A methionine on a helix, with arginines for neighbours, marks the site where a nanobody meets this target, the ribonuclease P protein component from Alphaproteobacteria. A structure prediction model produced every structure and binding outcome here; nothing was measured.

Target: MTRRADFLAANRGLRAPMPGFVLLVRDRHDGDSMPRLGITVTKKIGGAVVRNRMKRRFRMLAAELLPTEGFEGADHVLIGRQGGIERDYQALRGELSRALRKIGGRRGKPSPEVSQPDPQR

Starting nanobody: QVQLQESGGGLVQPGGSLRLSCAASGFTFNIDLMYWVRQAPEKGLEWVSTIMEEEGPIYYKESVKGRFTVSRDNAKNTLYLQMNSLKPEDAAQYYCATAKEVGGMYHLHYRGQGTQVTVSS

A model of the two together, with the target as the first chain:
Amino acid sequence: MTRRADFLAANRGLRAPMPGFVLLVRDRHDGDSMPRLGITVTKKIGGAVVRNRMKRRFRMLAAELLPTEGFEGADHVLIGRQGGIERDYQALRGELSRALRKIGGRRGKPSPEVSQPDPQR
Amino acid sequence: QVQLQESGGGLVQPGGSLRLSCAASGFTFNIDLMYWVRQAPEKGLEWVSTIMEEEGPIYYKESVKGRFTVSRDNAKNTLYLQMNSLKPEDAAQYYCATAKEVGGMYHLHYRGQGTQVTVSS
């Protein structure tokens, strides 16, 4: 069980799968408004050169989009997928923007994977 | 501890030019990611430009492409934003920022106090 996936699920994390990556978002509730970025690219993606190139591209995408479309006080994790290895940069960019928009529309709603406590408790 | 200080803002007429500076301390200037963002009154942050690595590609928001140029001076640990053909829409508080990896996460909050650019006739 991966630390990021378990952490986000247990803490009402939200996910948006895209062809080149999966975006996970978790609010930290720690009083710090700064967005953070995690990148996970496993050895299943390829050798070190391929993985480092994917990580570099994900850092660039996040630096472009998270300051304006990211969520304050949240951790954002990009998990690489095989479909992202040679994917066009503009396609990845549009998909990250779409993933952020989808998660933004779902924030404040109960996750199907995590039930909210009974309000009367 | 990373510290960034922006300077070079001011009042300029439409069509004019300014050069912003971002002096960095507390790290070497070989961090692989730096970027410029801006914030107009009562608006969110807007991404302007990202530079990856010292000799890596530089990316610009479409509306500033061809008018703004990022450069760096590694001897002075300083990043520059040359802004030409300024428009009223470019008026904002400008910040430079960097990402630093801590504990496997990139912290996207290292930025200075900003410098004000005002464009008016």
């Amino acid at each position: 069980m991966t630390r990021r996936a378990d952490f986000l699920a247990a803490n009402r994390g939200l996910r948006a799968p895209m062809p080149g990556f999966v975006l996970l978002v978790r609010d930290r509730h720690d009083g710090d408004s700064m967005p953070r970025l995690g990148i996970t690219v496993t050895k299943k993606i390829g050798g070190a050169v391929v993985r480092n190139r994917m990580k570099r591209r994900f850092r660039m995408l996040a630096a472009e989009l998270l300051p304006t479309e990211g969520f304050e006080g949240a951790d954002h994790v990009l998990i690489g997928r095989q479909g992202g290895i040679e994917r066009d940069y503009q396609a990845l960019r549009g998909e990250l923007s779409r993933a952020l928009r989808k998660i933004g529309g779902r924030r404040g709603k109960p996750s199907p994977e995590v039930s909210q406590p009974d309000p009367q408790r | 501890q990373v510290q960034l200080q922006e300077s070079g803002g001011g009042l300029v007429q439409p069509g004019g030019s300014l050069r912003l500076s971002c002096a960095a301390s507390g790290f070497t200037f070989n961090i692989d990611l730096m970027y410029w963002v801006r914030q107009a009154p009562e608006k969110g942050l807007e991404w302007v430009s990202t530079i990856m690595e010292e000799e890596g590609p530089i990316y610009y928001k479409e509306s500033v492409k061809g008018r703004f140029t990022v450069s760096r001076d590694n001897a002075k640990n300083t990043l520059y934003l040359q802004m030409n053909s300024l428009k009223p829409e470019d008026a904002a508080q400008y910040y430079c920022a960097t990402a630093k990896e801590v504990g496997g996460m990139y912290h996207l909050h290292y930025r200075g106090q900003g410098t004000q650019v005002t464009v008016s006739s």

Numbering runs sequentially along each chain, not by an antibody scheme. At the start, the binder's T50, M52 and Y59 gather around that methionine, target M60, while CDR3 lies along the target strand containing L37. Each mutant is built on the best design so far, called the template.

## H109S

Problem: If I introduce H109S, does predicted binding go down?

Solution: No, it holds steady. In CDR3, H109 rests against target M34, whereas serine only grazes M34 and P35. Binder H107 picks up a contact with M34, which may compensate. The template stays.

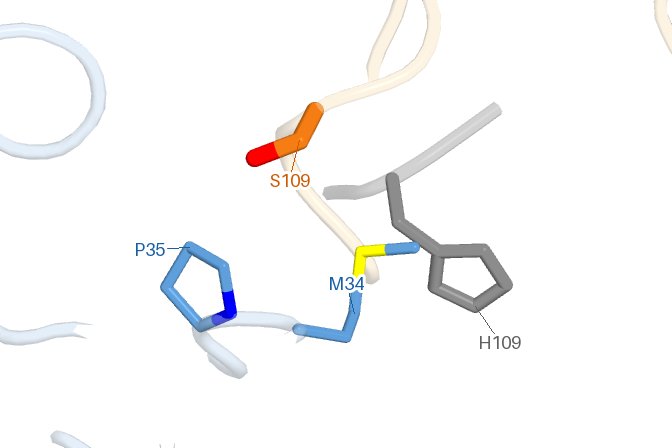
H109S beside target M34 and P35, with the old side chain gray, the new one orange and target residues blue. Each close-up shows one of several predicted models, with close polar atoms joined by dashes; the text goes by what most predictions agree on, which may be fewer bonds.

## Y106W

Problem: Is my colleague right that Y106W should bind more poorly than the template?

Solution: No, predicted binding is comparable. Both CDR3 rings lie against target L37 and R59, and both residues make a backbone hydrogen bond to L37. Tryptophan gives up tyrosine's hydrogen bond to R59 at no evident net cost. The template keeps tyrosine.

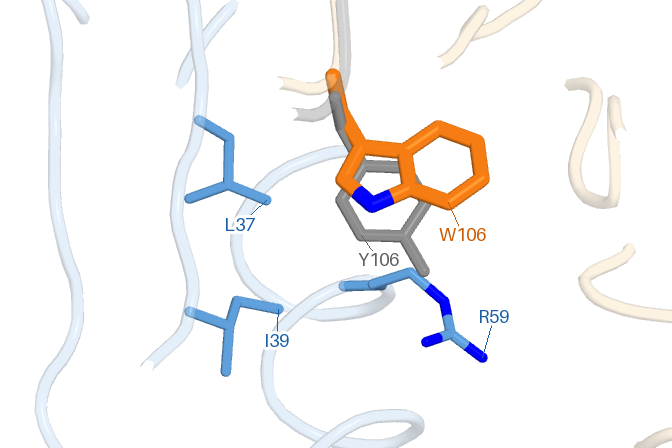
Y106W with target L37, I39 and R59.

## G104D+M105F

Problem: Is G104D+M105F expected to be affinity-enhancing, affinity-reducing or neutral?

Solution: Affinity-enhancing, in the model. In CDR3, F105 takes over methionine's contacts with target R36, L37, G38 and D75, while D104 only brushes the strand. Elsewhere, binder Y59 reaches target Y89 and binder H109 reaches target P67. A rigid ring may fit the strand better than flexible methionine, but neither replacement is tested alone. Both enter the template.

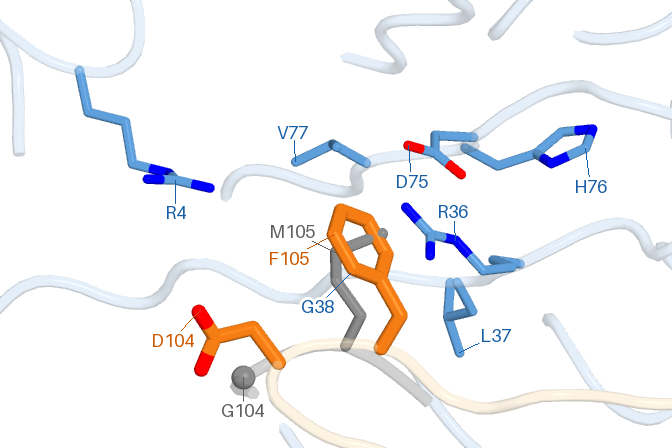
G104D+M105F with target residues including R36, L37, G38 and D75.

## L33I+T50W+Y59H+D104W

Problem: If I make L33I+T50W+Y59H+D104W, does modelled binding fall?

Solution: Yes, it drops. In the template, T50 and Y59 of CDR2 touch target M60, while L33 of CDR1 and D104 of CDR3 make only glancing contact. The mutant cannot be placed reliably, so crowding by the tryptophans is only a guess. The template stays.

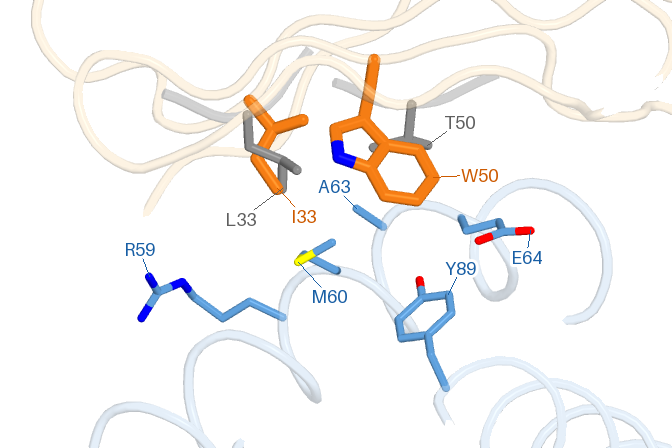
T50W and L33I near target R59, M60, A63, E64 and Y89.

## H107R+H109S

Problem: A colleague expects H107R+H109S to weaken binding. Does the prediction agree?

Solution: Yes, predicted binding is weaker. The template's H107 sits against target M34 and R36, and its H109 against target P35 and P67. Removing both CDR3 rings may cost that packing, though there is no dependable mutant structure to check. Neither replacement is kept.

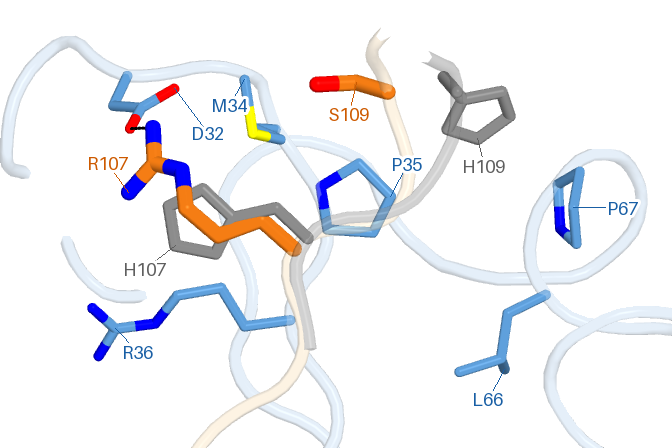
H107R+H109S with target residues including M34, P35, R36 and P67.

## M52F

Problem: Classify M52F: does it enhance predicted affinity, reduce it or leave it alone?

Solution: It enhances it. In CDR2, M52 touches target R56 and M60, and phenylalanine adds R59. Its flat face plausibly suits the methionine and the long arginine side chains on this helix. Binder E54 also gains a salt bridge to target R59, although the contacts of binder Y59 with target Y89 and binder H109 with target P67 disappear. F52 joins the template.

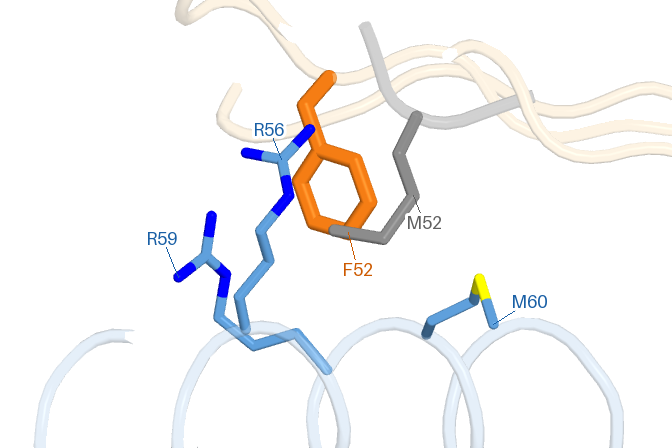
M52F with target R56, R59 and M60.

## A99L

Problem: So if I introduce A99L, does computed binding go down?

Solution: No, it goes up. A99, at the base of CDR3, has no lasting target contact, and leucine just reaches target L37 and R59. Binder L108 gains contacts with target R36 and P67, while binder E54 loses its salt bridge and H109 leaves target P35. With so little direct contact, leucine may act by supporting the loop. It is carried forward.

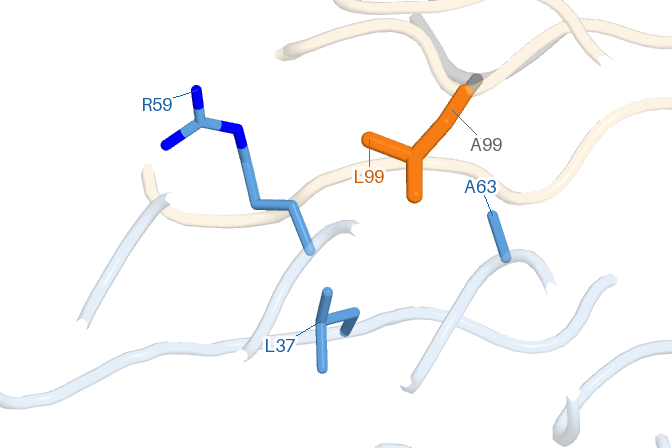
A99L near target L37, R59 and A63.

## L33I+Y35E+F52Y+L99I

Problem: Is it true, as my colleague thinks, that L33I+Y35E+F52Y+L99I should bind more poorly?

Solution: Yes, and the predicted loss is large. In the template, L33, Y35 and F52 together cover target R56, R59, A63 and P67, with L99 at the fringe. Putting glutamate beside nonpolar A63 and P67 could be costly, but the mutant's position is uncertain and no single replacement can be blamed. The template stays.

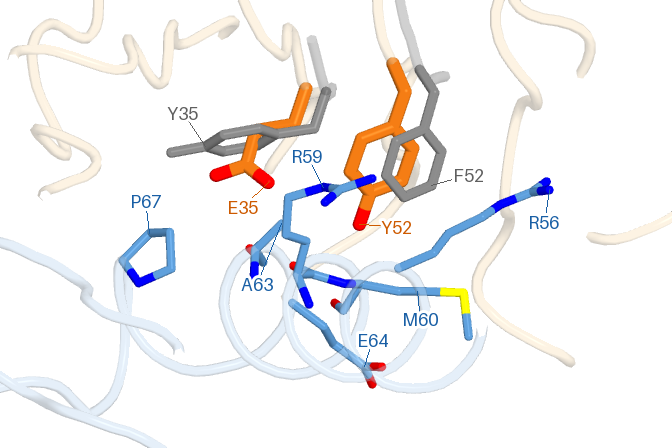
F52Y and Y35E with target residues including R56, R59, A63 and P67.

## H107F

Problem: Should H107F be classed as affinity-enhancing, affinity-reducing or neutral?

Solution: Strongly affinity-reducing, by prediction. Phenylalanine touches target M34 and R36 just as histidine does. Elsewhere, binder W47 loses target M60 and binder L108 loses target R36, hinting at a shifted fit, but the local contacts do not explain so large a drop. The template keeps histidine.

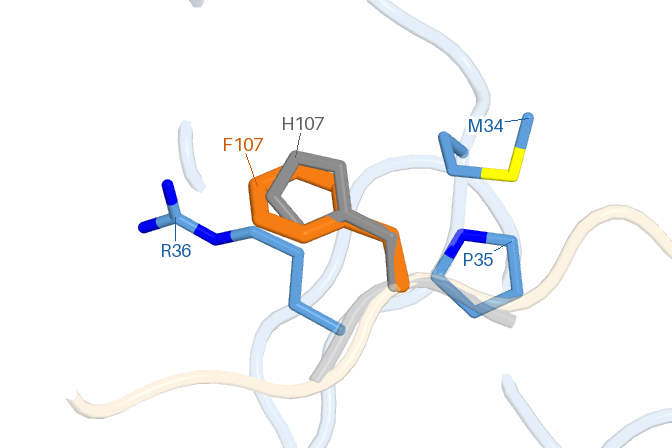
H107F beside target M34, P35 and R36.

## E55D+H107R

Problem: If I introduce E55D+H107R, does predicted binding decline?

Solution: Yes, sharply. In CDR2, E55 skims target R56, and the shorter aspartate has no consistent partner. In CDR3, R107 loses target M34 but stays against target R36, while Y106 gains target I39. Bringing two arginines together may be unfavorable, though the paired replacements leave the cause open. Neither is kept.

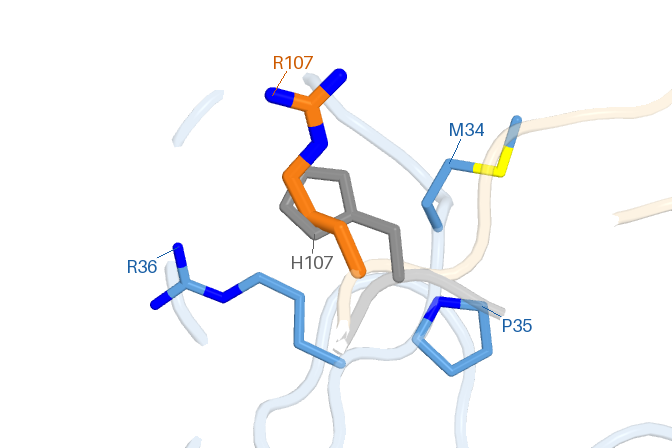
H107R beside target M34, P35 and R36.

## F52E

Problem: My colleague suspects that F52E binds less well than the template. Is that the prediction?

Solution: Yes, modelled binding is weaker. Glutamate forms a salt bridge with target R59 but gives up the ring's packing against R56 and R59. Binder D32 loses its own salt bridge and packing with R59, and binder L33 loses target A63. The new acid seems merely to displace an existing partner. F52 stays.

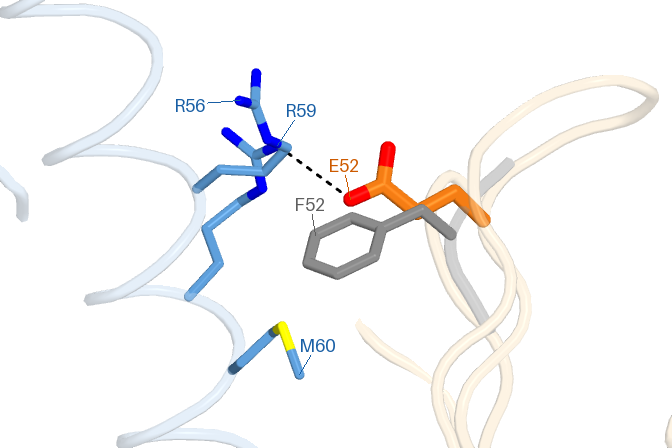
F52E with target R56, R59 and M60.

## L33Y+F52D+Y106I+L108I

Problem: Classify L33Y+F52D+Y106I+L108I as enhancing, reducing or neutral for predicted affinity.

Solution: Reducing, by a wide margin. The template's L33 and F52 lean on the target helix, while Y106 and L108 make backbone hydrogen bonds to target L37 and P35. Losing the rings at 52 and 106 may weaken both patches, but the model finds no trustworthy arrangement to confirm this. The template stays.

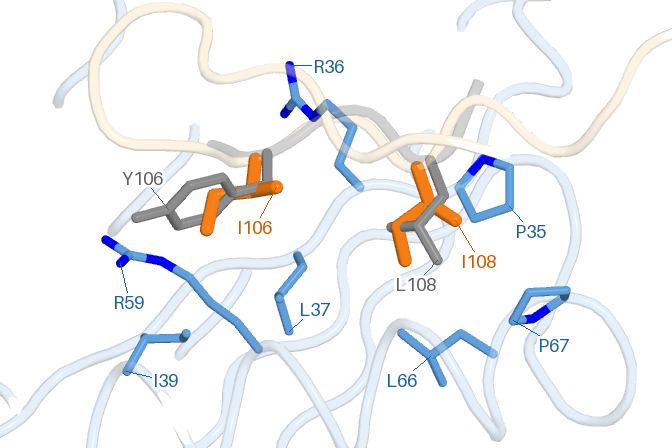
L108I and Y106I with target residues including P35, L37, R59 and L66.

## G56A+L108I

Problem: If I try G56A+L108I, does computed binding go down?

Solution: No, it stays about level. I108 keeps the backbone hydrogen bond to target P35 and the contact with L66, trading packing on R36 and P67 for P35. In CDR2, A56 loses glycine's faint contact with target R56, which binder P57 now meets. These exchanges appear to balance, and the template is unchanged.

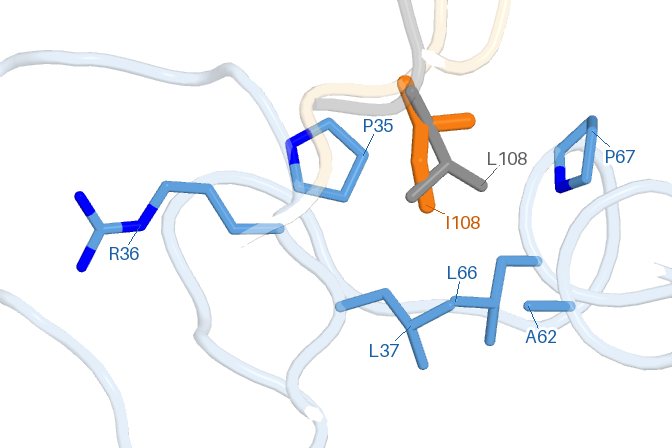
L108I with target residues including P35, R36, L66 and P67.

## Y106W on the current template

Problem: My colleague expects Y106W to bind more poorly than the current template. Is that so?

Solution: Yes, predicted binding is weaker this time. Tryptophan keeps the backbone bond to target L37 and the packing on L37 and R59, and even adds I39, so the contacts do not explain the loss. Since the same replacement is neutral on the starting design, the altered surroundings may leave it less room. Y106 stays.

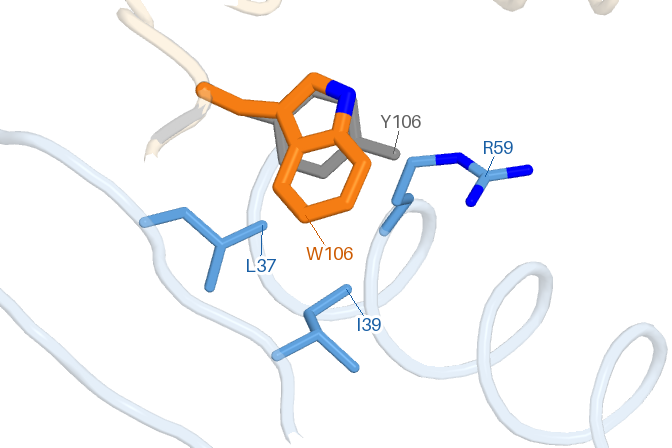
Y106W beside target L37, I39 and R59.

## E55D+P57A+H107R+H109D

Problem: Is E55D+P57A+H107R+H109D expected to be affinity-enhancing, affinity-reducing or neutral?

Solution: Affinity-enhancing, as computed. In CDR2, D55 and E54 both form salt bridges with target R56, which A57, like proline, only grazes. In CDR3, R107 keeps target M34 and leaves R36, D109 still touches M34, and D104 gains a backbone hydrogen bond to target R4.

E55D+H107R alone fares far worse on this same template, so adding P57A+H109D reverses the outcome. Removing proline may free CDR2 to reach target R56, and D109 may offset the charge of R107, but their effects are not separated. All four replacements are kept.

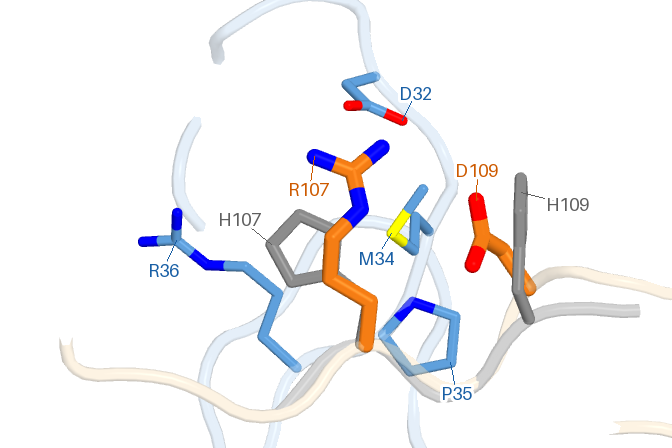
H107R and H109D near target D32, M34, P35 and R36.

## What this target wants

The best design is E55D+P57A+H107R+H109D added to the earlier G104D+M105F, M52F and A99L. It is predicted to bind far better than the start, with a confidently modelled interface.

Final nanobody: QVQLQESGGGLVQPGGSLRLSCAASGFTFNIDLMYWVRQAPEKGLEWVSTIFEEDGAIYYKESVKGRFTVSRDNAKNTLYLQMNSLKPEDAAQYYCATLKEVGDFYRLDYRGQGTQVTVSS

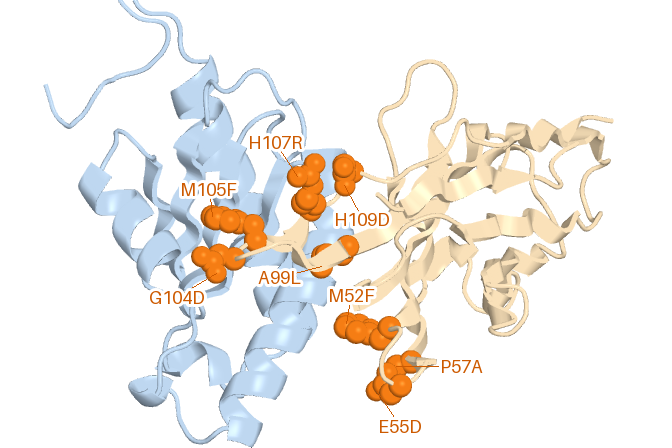
The final complex, with the target pale blue, the binder pale orange and side chains that differ from the start as orange spheres.

Along the target helix, the predictions favor nonpolar packing bordered by acids. Binder F52 and Y59 cover target M60, and binder L33 and Y35 cover target A63 and P67. Around them, binder D32 pairs with target R59, and binder E54 and D55 pair with target R56. Position 52 itself does better with phenylalanine than with methionine or glutamate.

Along the target strand, they favor a CDR3 with F105 (tested alongside D104), Y106 bonded through its backbone to target L37, leucine at 99 and an aliphatic side chain at 108. Arginine at 107 is favored only in the combination that includes A57 and D109.

They disfavor an acid at 52, phenylalanine at 107, tryptophan at 106 once its surroundings have changed, and replacing several of the helix-packing residues at once.